The target is a signal transduction histidine kinase dimerisation/phosphoacceptor domain-containing protein from Bifidobacterium.

Target sequence: MHGNIASASHELKTLLAILYTRADLIEFRHKRDKSIDEPLNELRFDVDRMNMIISNLLDVVQADNPENTVNAAHDGVRGVIGKGKNATE

Starting minibinder, 83 residues: SSKRLFILVLRLLAPDIDQTIINILIGVAEEDDDDDNEEAEEEFVDRILRRSLEMHGPPSLGISVDTAVKALKKLWRKMKREN

Backbone model:
Amino acid sequence: MHGNIASASHELKTLLAILYTRADLIEFRHKRDKSIDEPLNELRFDVDRMNMIISNLLDVVQADNPENTVNAAHDGVRGVIGKGKNATE
Amino acid sequence: SSKRLFILVLRLLAPDIDQTIINILIGVAEEDDDDDNEEAEEEFVDRILRRSLEMHGPPSLGISVDTAVKALKKLWRKMKREN
């Protein structure tokens, strides 16, 4: 998550507008007896992307919640692990 | 060109609109394979334009959403004719 809750919120609003537009396209193609396979697949992809954004946001919120974490804020561990690139498989 | 003008005015009136939505609108205009359901096409374009303009409230230039949609649909129809 690149910044803050406002950035995630904006990204979600953008994806919602795209989803509405894909639904409109599906309806339009259906009314003309055209294939809806492509916009339907694209809609599913965008929903998956929304799930990822929401999951990342929830991870941030849970990390900041003192009720959920007795020892979770151990700073040193992440710095050492990150240096090795992909030191573990 | 009428495509560039449509995009320019659309971005002026709906500055937060995503390129994906613009691409969908342009793609429909360029299909030109079936003119039987003009009513469905007009409804499709109208719905997308209204939603895009309403995401941040009315346009800041003092133009109503209805006026903005009418202007954009005029440009969209011109773009479609010239394809």

Nothing here is measured: the structures are predicted, and each outcome reflects how the model rates the interface.

The first variant, binder Phe44→Leu, scores far below the starting design. On helix 3, the phenylalanine ring lies against target Asp24, Leu25 and Phe28, whereas the smaller leucine no longer reaches Leu25. Binder Ile21 also loses target Thr21, binder Val28 loses target Phe28, and binder Glu31 loses its salt bridge to target Arg32. The ring therefore seems to help seat the surrounding interface. The starting sequence remains the working design.

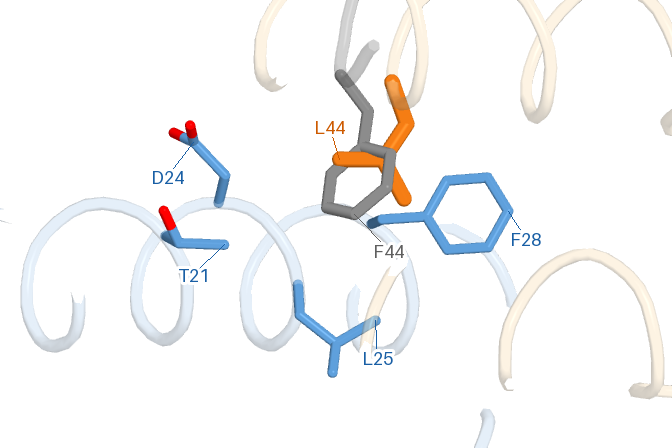
Binder Phe44→Leu, with the old side chain in gray, the new one in orange, and target Thr21, Asp24, Leu25 and Phe28 in blue. In every panel, a dashed line is a polar contact in that particular model; some don't hold up in repeat predictions, and the text doesn't count them.

Together, binder Asn37→Ser and Ala40→Ser are predicted to bind much worse. Loop residue Asn37 only grazes target Lys31 and Arg32, while Ala40 on helix 3 rests against target Phe28 and Lys31. The model cannot place this variant reliably, so there are no new contacts to read. A hydroxyl may be unwelcome beside the target's aromatic ring, but the two mutations cannot be judged separately.

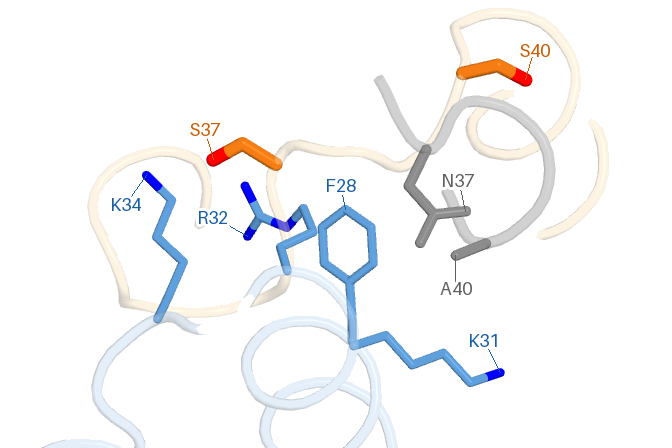
Binder Ala40→Ser and Asn37→Ser, overlaid on the earlier pose, with target Phe28, Lys31, Arg32 and Lys34.

Pairing Thr20→Trp with Phe44→Leu gives a binder that underperforms badly in silico. In the working design, Thr20 on helix 2 touches target Ile18, and Phe44 covers target Asp24, Leu25 and Phe28. No dependable bound arrangement emerges for the variant. Since Leu44 is already costly alone, this says little about the tryptophan except that it offers no rescue.

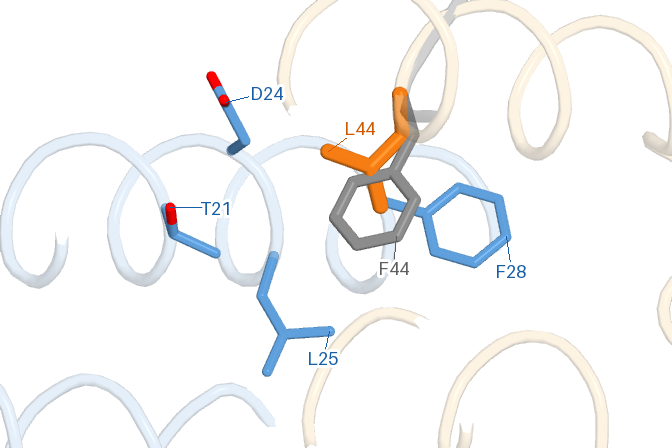
Binder Phe44→Leu, overlaid on the earlier pose, with target Thr21, Asp24, Leu25 and Phe28.

On binder helix 3, Glu41→Met with Arg47→Gln is expected to hurt greatly. Methionine keeps the glutamate's contact with target Phe28. Arg47, however, forms salt bridges with target Asp24 and Glu27, and the shorter, neutral glutamine merely brushes Asp24. Binder Ile48 loses touch with that aspartate too. Removing a positive charge from this acidic patch is a plausible cause, though the change at position 41 may share the blame.

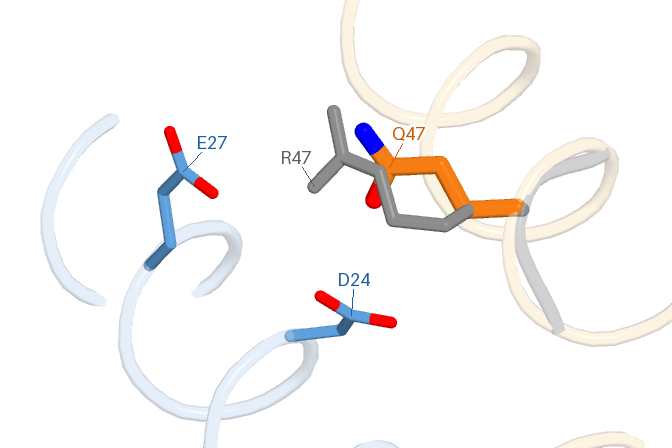
Binder Arg47→Gln beside target Asp24 and Glu27.

Binder Glu41→Gln, made alone, scores far below the working design. Both side chains lie against target Phe28, so the contacts do not explain the drop. The mutation removes a negative charge while roughly preserving shape, a reminder that a conservative substitution can still have a large predicted effect.

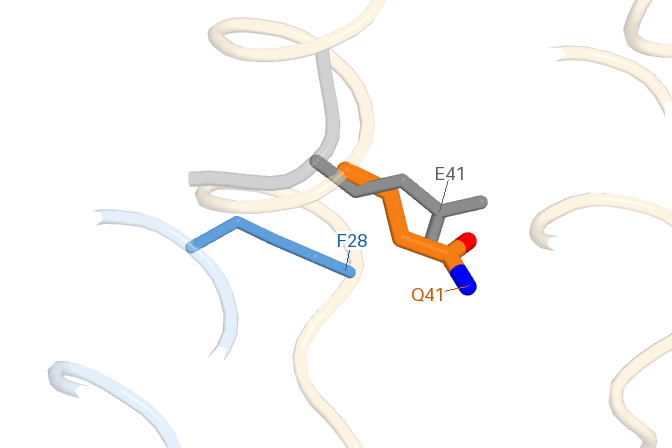
Binder Glu41→Gln next to target Phe28.

With Asp18→Asn and Phe44→Trp, the binder is predicted to bind much worse. Loop residue Asp18 normally meets target Thr14 and Ile18, and binder Phe44 sits among target Asp24, Leu25 and Phe28. The variant's placement is too uncertain to assign contacts. Tryptophan may be too bulky for the phenylalanine's site, but the charge lost at position 18 could also matter.

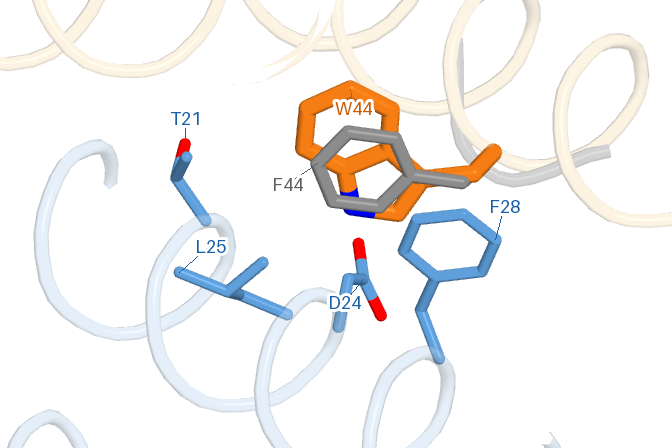
Binder Phe44→Trp with target Thr21, Asp24, Leu25 and Phe28.

The binder mutation Ala40→Leu outperforms the working design in silico. This helix 3 position contacts target Phe28 and Lys31 both before and after. The larger leucine probably covers more of the aromatic ring and of the lysine's hydrocarbon stem. The gain comes despite the loss of the salt bridge between binder Glu43 and target Lys31, which suggests that pair is dispensable. Leu40 is carried forward into the working design.

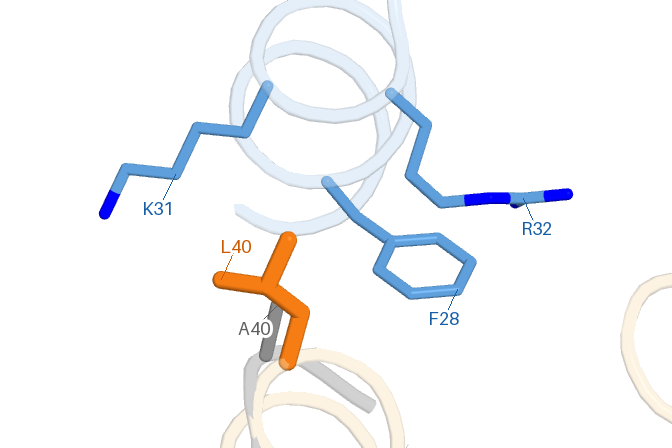
Binder Ala40→Leu with target Phe28, Lys31 and Arg32.

Farther along binder helix 3, Ile48→Val scores about level with the new working design. Valine is one carbon smaller but still branched and nonpolar, and it keeps the contacts with target Thr21 and Asp24. The extra carbon appears to add little. The working design retains Ile48.

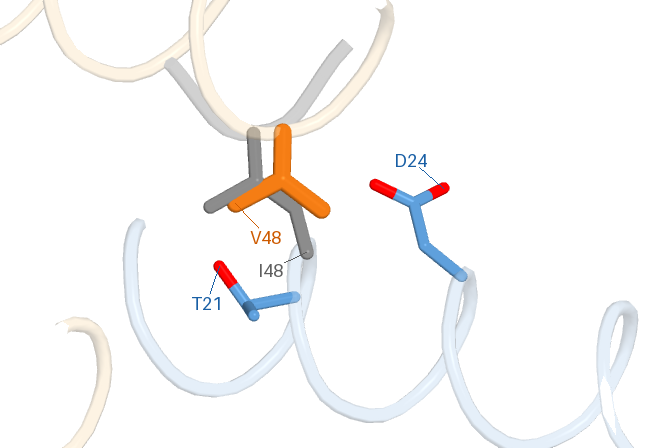
Binder Ile48→Val beside target Thr21 and Asp24.

Binder Glu41→Val is predicted to bind worse. Valine still touches target Phe28, as glutamate does, but binder Ile48 loses its contact with target Asp24 two helical turns away. A small shift in how helix 3 sits might contribute, although the contacts give no firm explanation. The mutation is not kept.

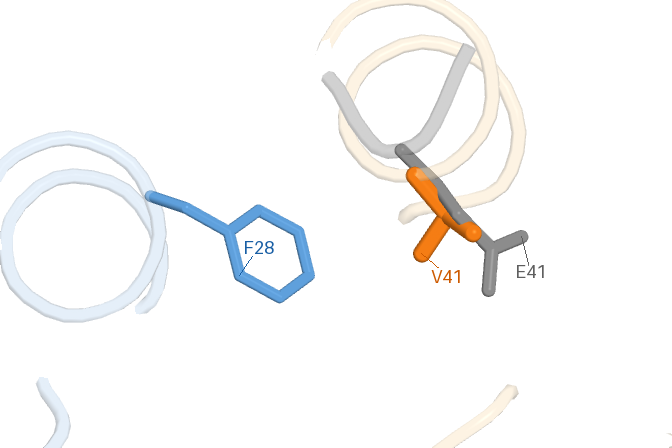
Binder Glu41→Val next to target Phe28.

In a binder loop, Asp35→Tyr makes no appreciable difference in silico. The aspartate forms a salt bridge with target Arg32, while the tyrosine finds no lasting partner on the target. That bridge seems to be worth little, perhaps because other acidic loop residues can pair with the same arginine. Asp35 stays.

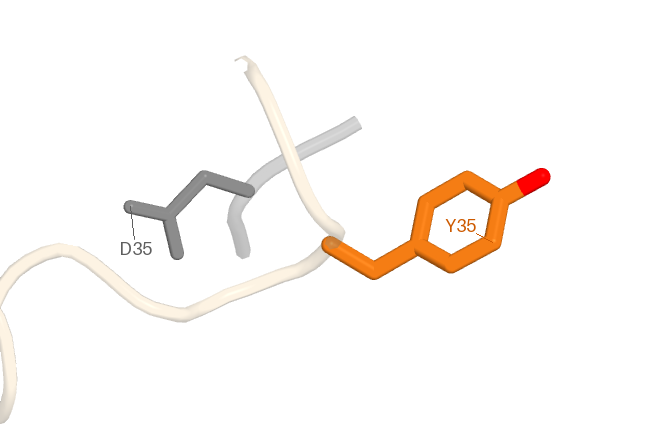
Binder Asp35→Tyr, with the old binder overlaid on the new pose and no target residue near enough to draw.

The variant combining binder Glu31→Leu and Arg47→Glu underperforms by a wide margin in silico. Loop residue 31 trades salt bridges with target Arg29 and Arg32 for a nonpolar contact with target Phe28. At position 47, the bridges to target Asp24 and Glu27 vanish, and a negative charge now sits close to Asp24. Repulsion is a likely contributor, in line with the earlier variant that lacks Arg47, but neither variant changes that arginine alone.

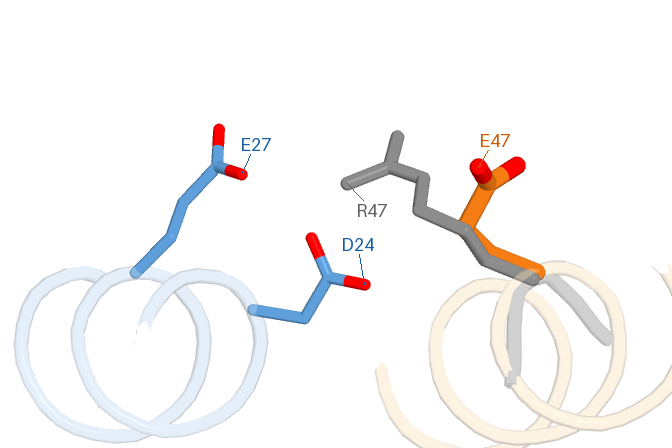
Binder Arg47→Glu beside target Asp24 and Glu27.

Binder His56→Phe together with Trp76→Phe is expected to help. On helix 3, the histidine makes no consistent contact, whereas phenylalanine settles against target Lys13 and Ala17. Its binder neighbour Met55 also gains a contact with Lys13. Position 76, on helix 4, has no regular target partner in either form. A nonpolar ring suits an alanine methyl and a lysine stem, so the contacts point toward Phe56, though an indirect effect of Phe76 cannot be excluded. Both mutations join Leu40 in the working design.

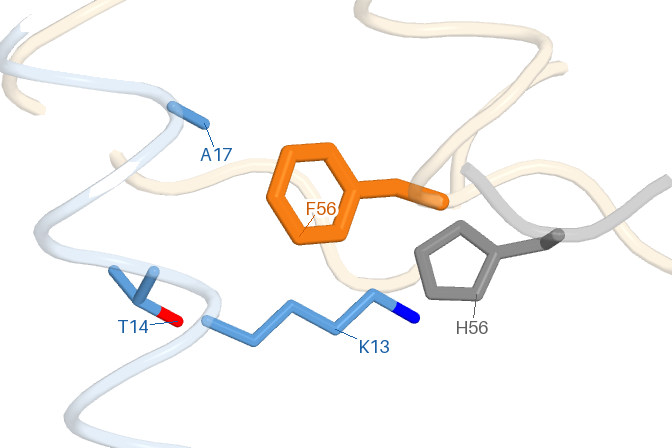
Binder His56→Phe with target Lys13, Thr14 and Ala17.

Against this updated working design, binder Ile48→His is predicted to bind far worse. Isoleucine fits against target Thr21 and Asp24, and with histidine the model finds no trustworthy way to dock the binder. Given that valine is tolerated, the site appears to need a compact nonpolar side chain and to have little room for a polar ring.

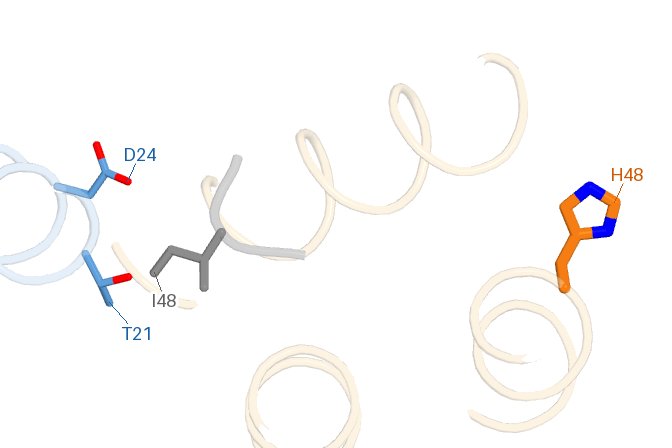
Binder Ile48→His, overlaid on the earlier pose, with target Thr21 and Asp24.

The binder loop mutation Asp33→Glu scores on a par with the working design. Aspartate pairs with both target Arg32 and Lys34, and the longer glutamate pairs only with Lys34. As at binder position 35, a bridge to Arg32 disappears without evident cost, possibly because exposed charges are well satisfied by water. Asp33 is retained.

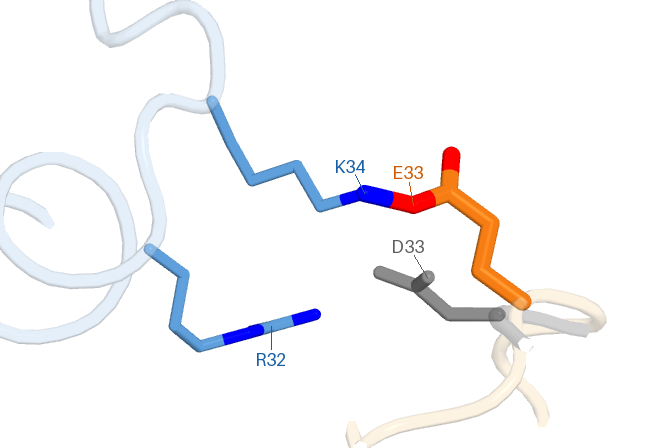
Binder Asp33→Glu with target Arg32 and Lys34.

Binder Glu41→Ile is expected neither to help nor to hurt, and it is not adopted. Isoleucine maintains the contact with target Phe28, so a negative charge is not strictly required here. It may cover the ring better than valine or glutamine does. Those mutations belong to earlier working designs, however, so the difference could also come from the rest of the binder.

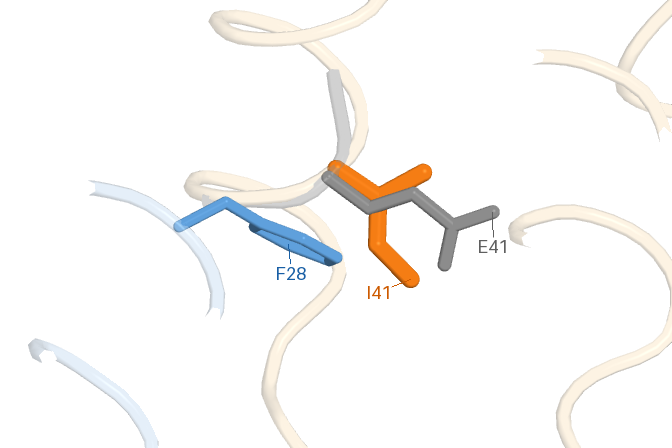
Binder Glu41→Ile next to target Phe28.

Combining binder Asn37→Glu with Ile48→Val leaves predicted binding about the same. Loop position 37 has no persistent target contact with either side chain. Val48 still meets target Thr21, although here it falls short of target Asp24. This agrees with the earlier tolerance of valine, and neither mutation is carried forward.

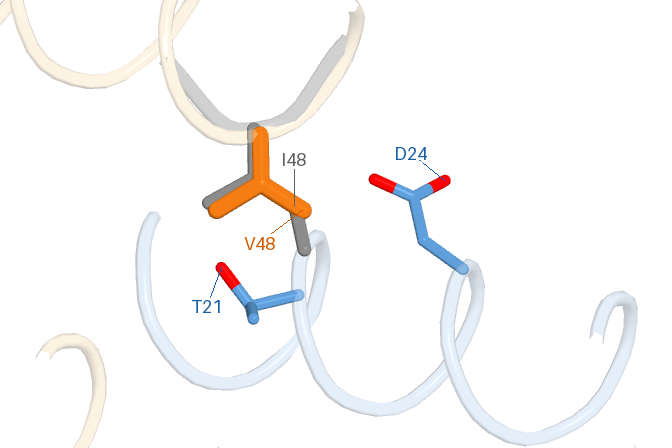
Binder Ile48→Val with target Thr21 and Asp24.

With Glu41→Asp, the binder scores far below the working design. The shorter acid leaves target Phe28 and forms a salt bridge with target Arg32. Binder Glu31 gains a bridge to target Lys34, while binder Ile48 loses target Asp24. The new charge pairs apparently cannot make up for the lost packing, and aspartate's weaker preference for helices may add to the cost. Keeping the charge at position 41 is not enough.

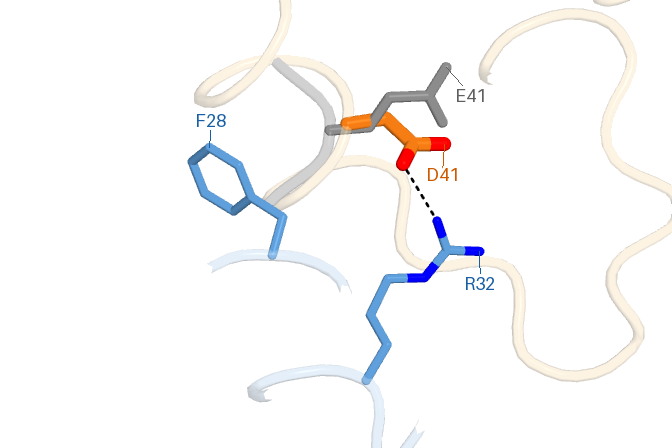
Binder Glu41→Asp with target Phe28 and Arg32.

The binder loop mutations Asp33→Ala and Asn37→Glu roughly match the working design in silico. Alanine gives up the salt bridges to target Arg32 and Lys34 and only skims the arginine. Glu37, unlike the asparagine it replaces, lies along Arg32 and pairs with its charge. One acid may be standing in for another, or these bridges may simply count for little. The working design is unchanged.

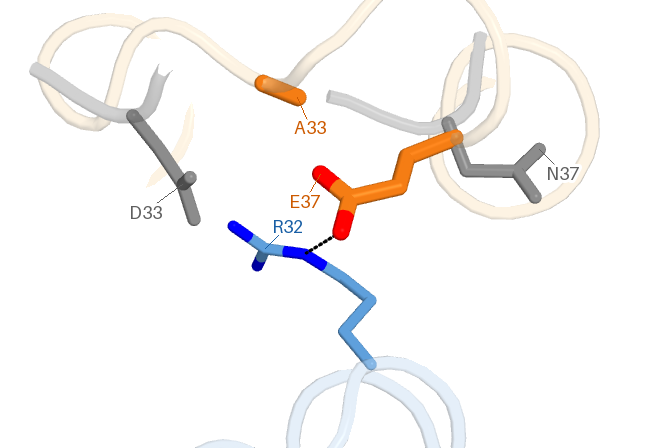
Binder Asp33→Ala and Asn37→Glu near target Arg32, with the old binder overlaid on the new pose.

The best design overall carries Ala40→Leu, His56→Phe and Trp76→Phe. It is predicted to bind better than the starting design, and its interface is modelled with confidence.

Final sequence: SSKRLFILVLRLLAPDIDQTIINILIGVAEEDDDDDNEELEEEFVDRILRRSLEMFGPPSLGISVDTAVKALKKLFRKMKREN

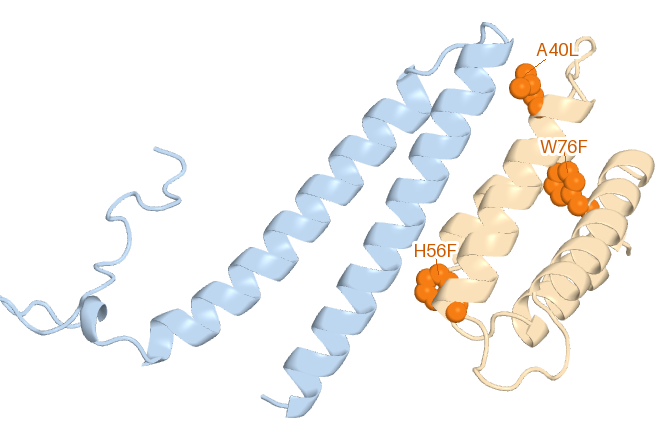
The whole final complex, with the target in pale blue, the binder in pale orange, and side chains that differ from the start as orange spheres.

The predictions favor a binder that lays nonpolar side chains along the target's helical face, chiefly from helix 3. Binder position 44 does best as phenylalanine, against target Asp24, Leu25 and Phe28. Position 40 prefers leucine to alanine beside target Phe28 and Lys31, and position 48 suits isoleucine or valine over target Thr21. Binder Phe56, favored in combination with Phe76, extends this surface to target Lys13 and Ala17, where binder Met55 also makes a backbone hydrogen bond to Lys13. Binder Asp18, Thr20, Ile21, Ile24 and Val28 supply a second strip of contacts, although none is tested alone.

Charge appears most useful opposite target Asp24 and Glu27. Binder Arg47 bridges both, and the untested Arg51 bridges Asp24 while resting on target Tyr20. Individual salt bridges from binder loop positions 33, 35 and 37 seem to matter much less. Binder position 41 accepts glutamate or isoleucine against target Phe28, but fares worse with glutamine, valine or aspartate, a pattern that neither charge nor size alone explains.

The predictions argue against shrinking binder Phe44 to leucine, placing histidine at position 48, or trading contact with target Phe28 for extra salt bridges. On the evidence of paired mutations only, they also disfavor serine at position 40, tryptophan at position 44, and a neutral or acidic residue in place of Arg47.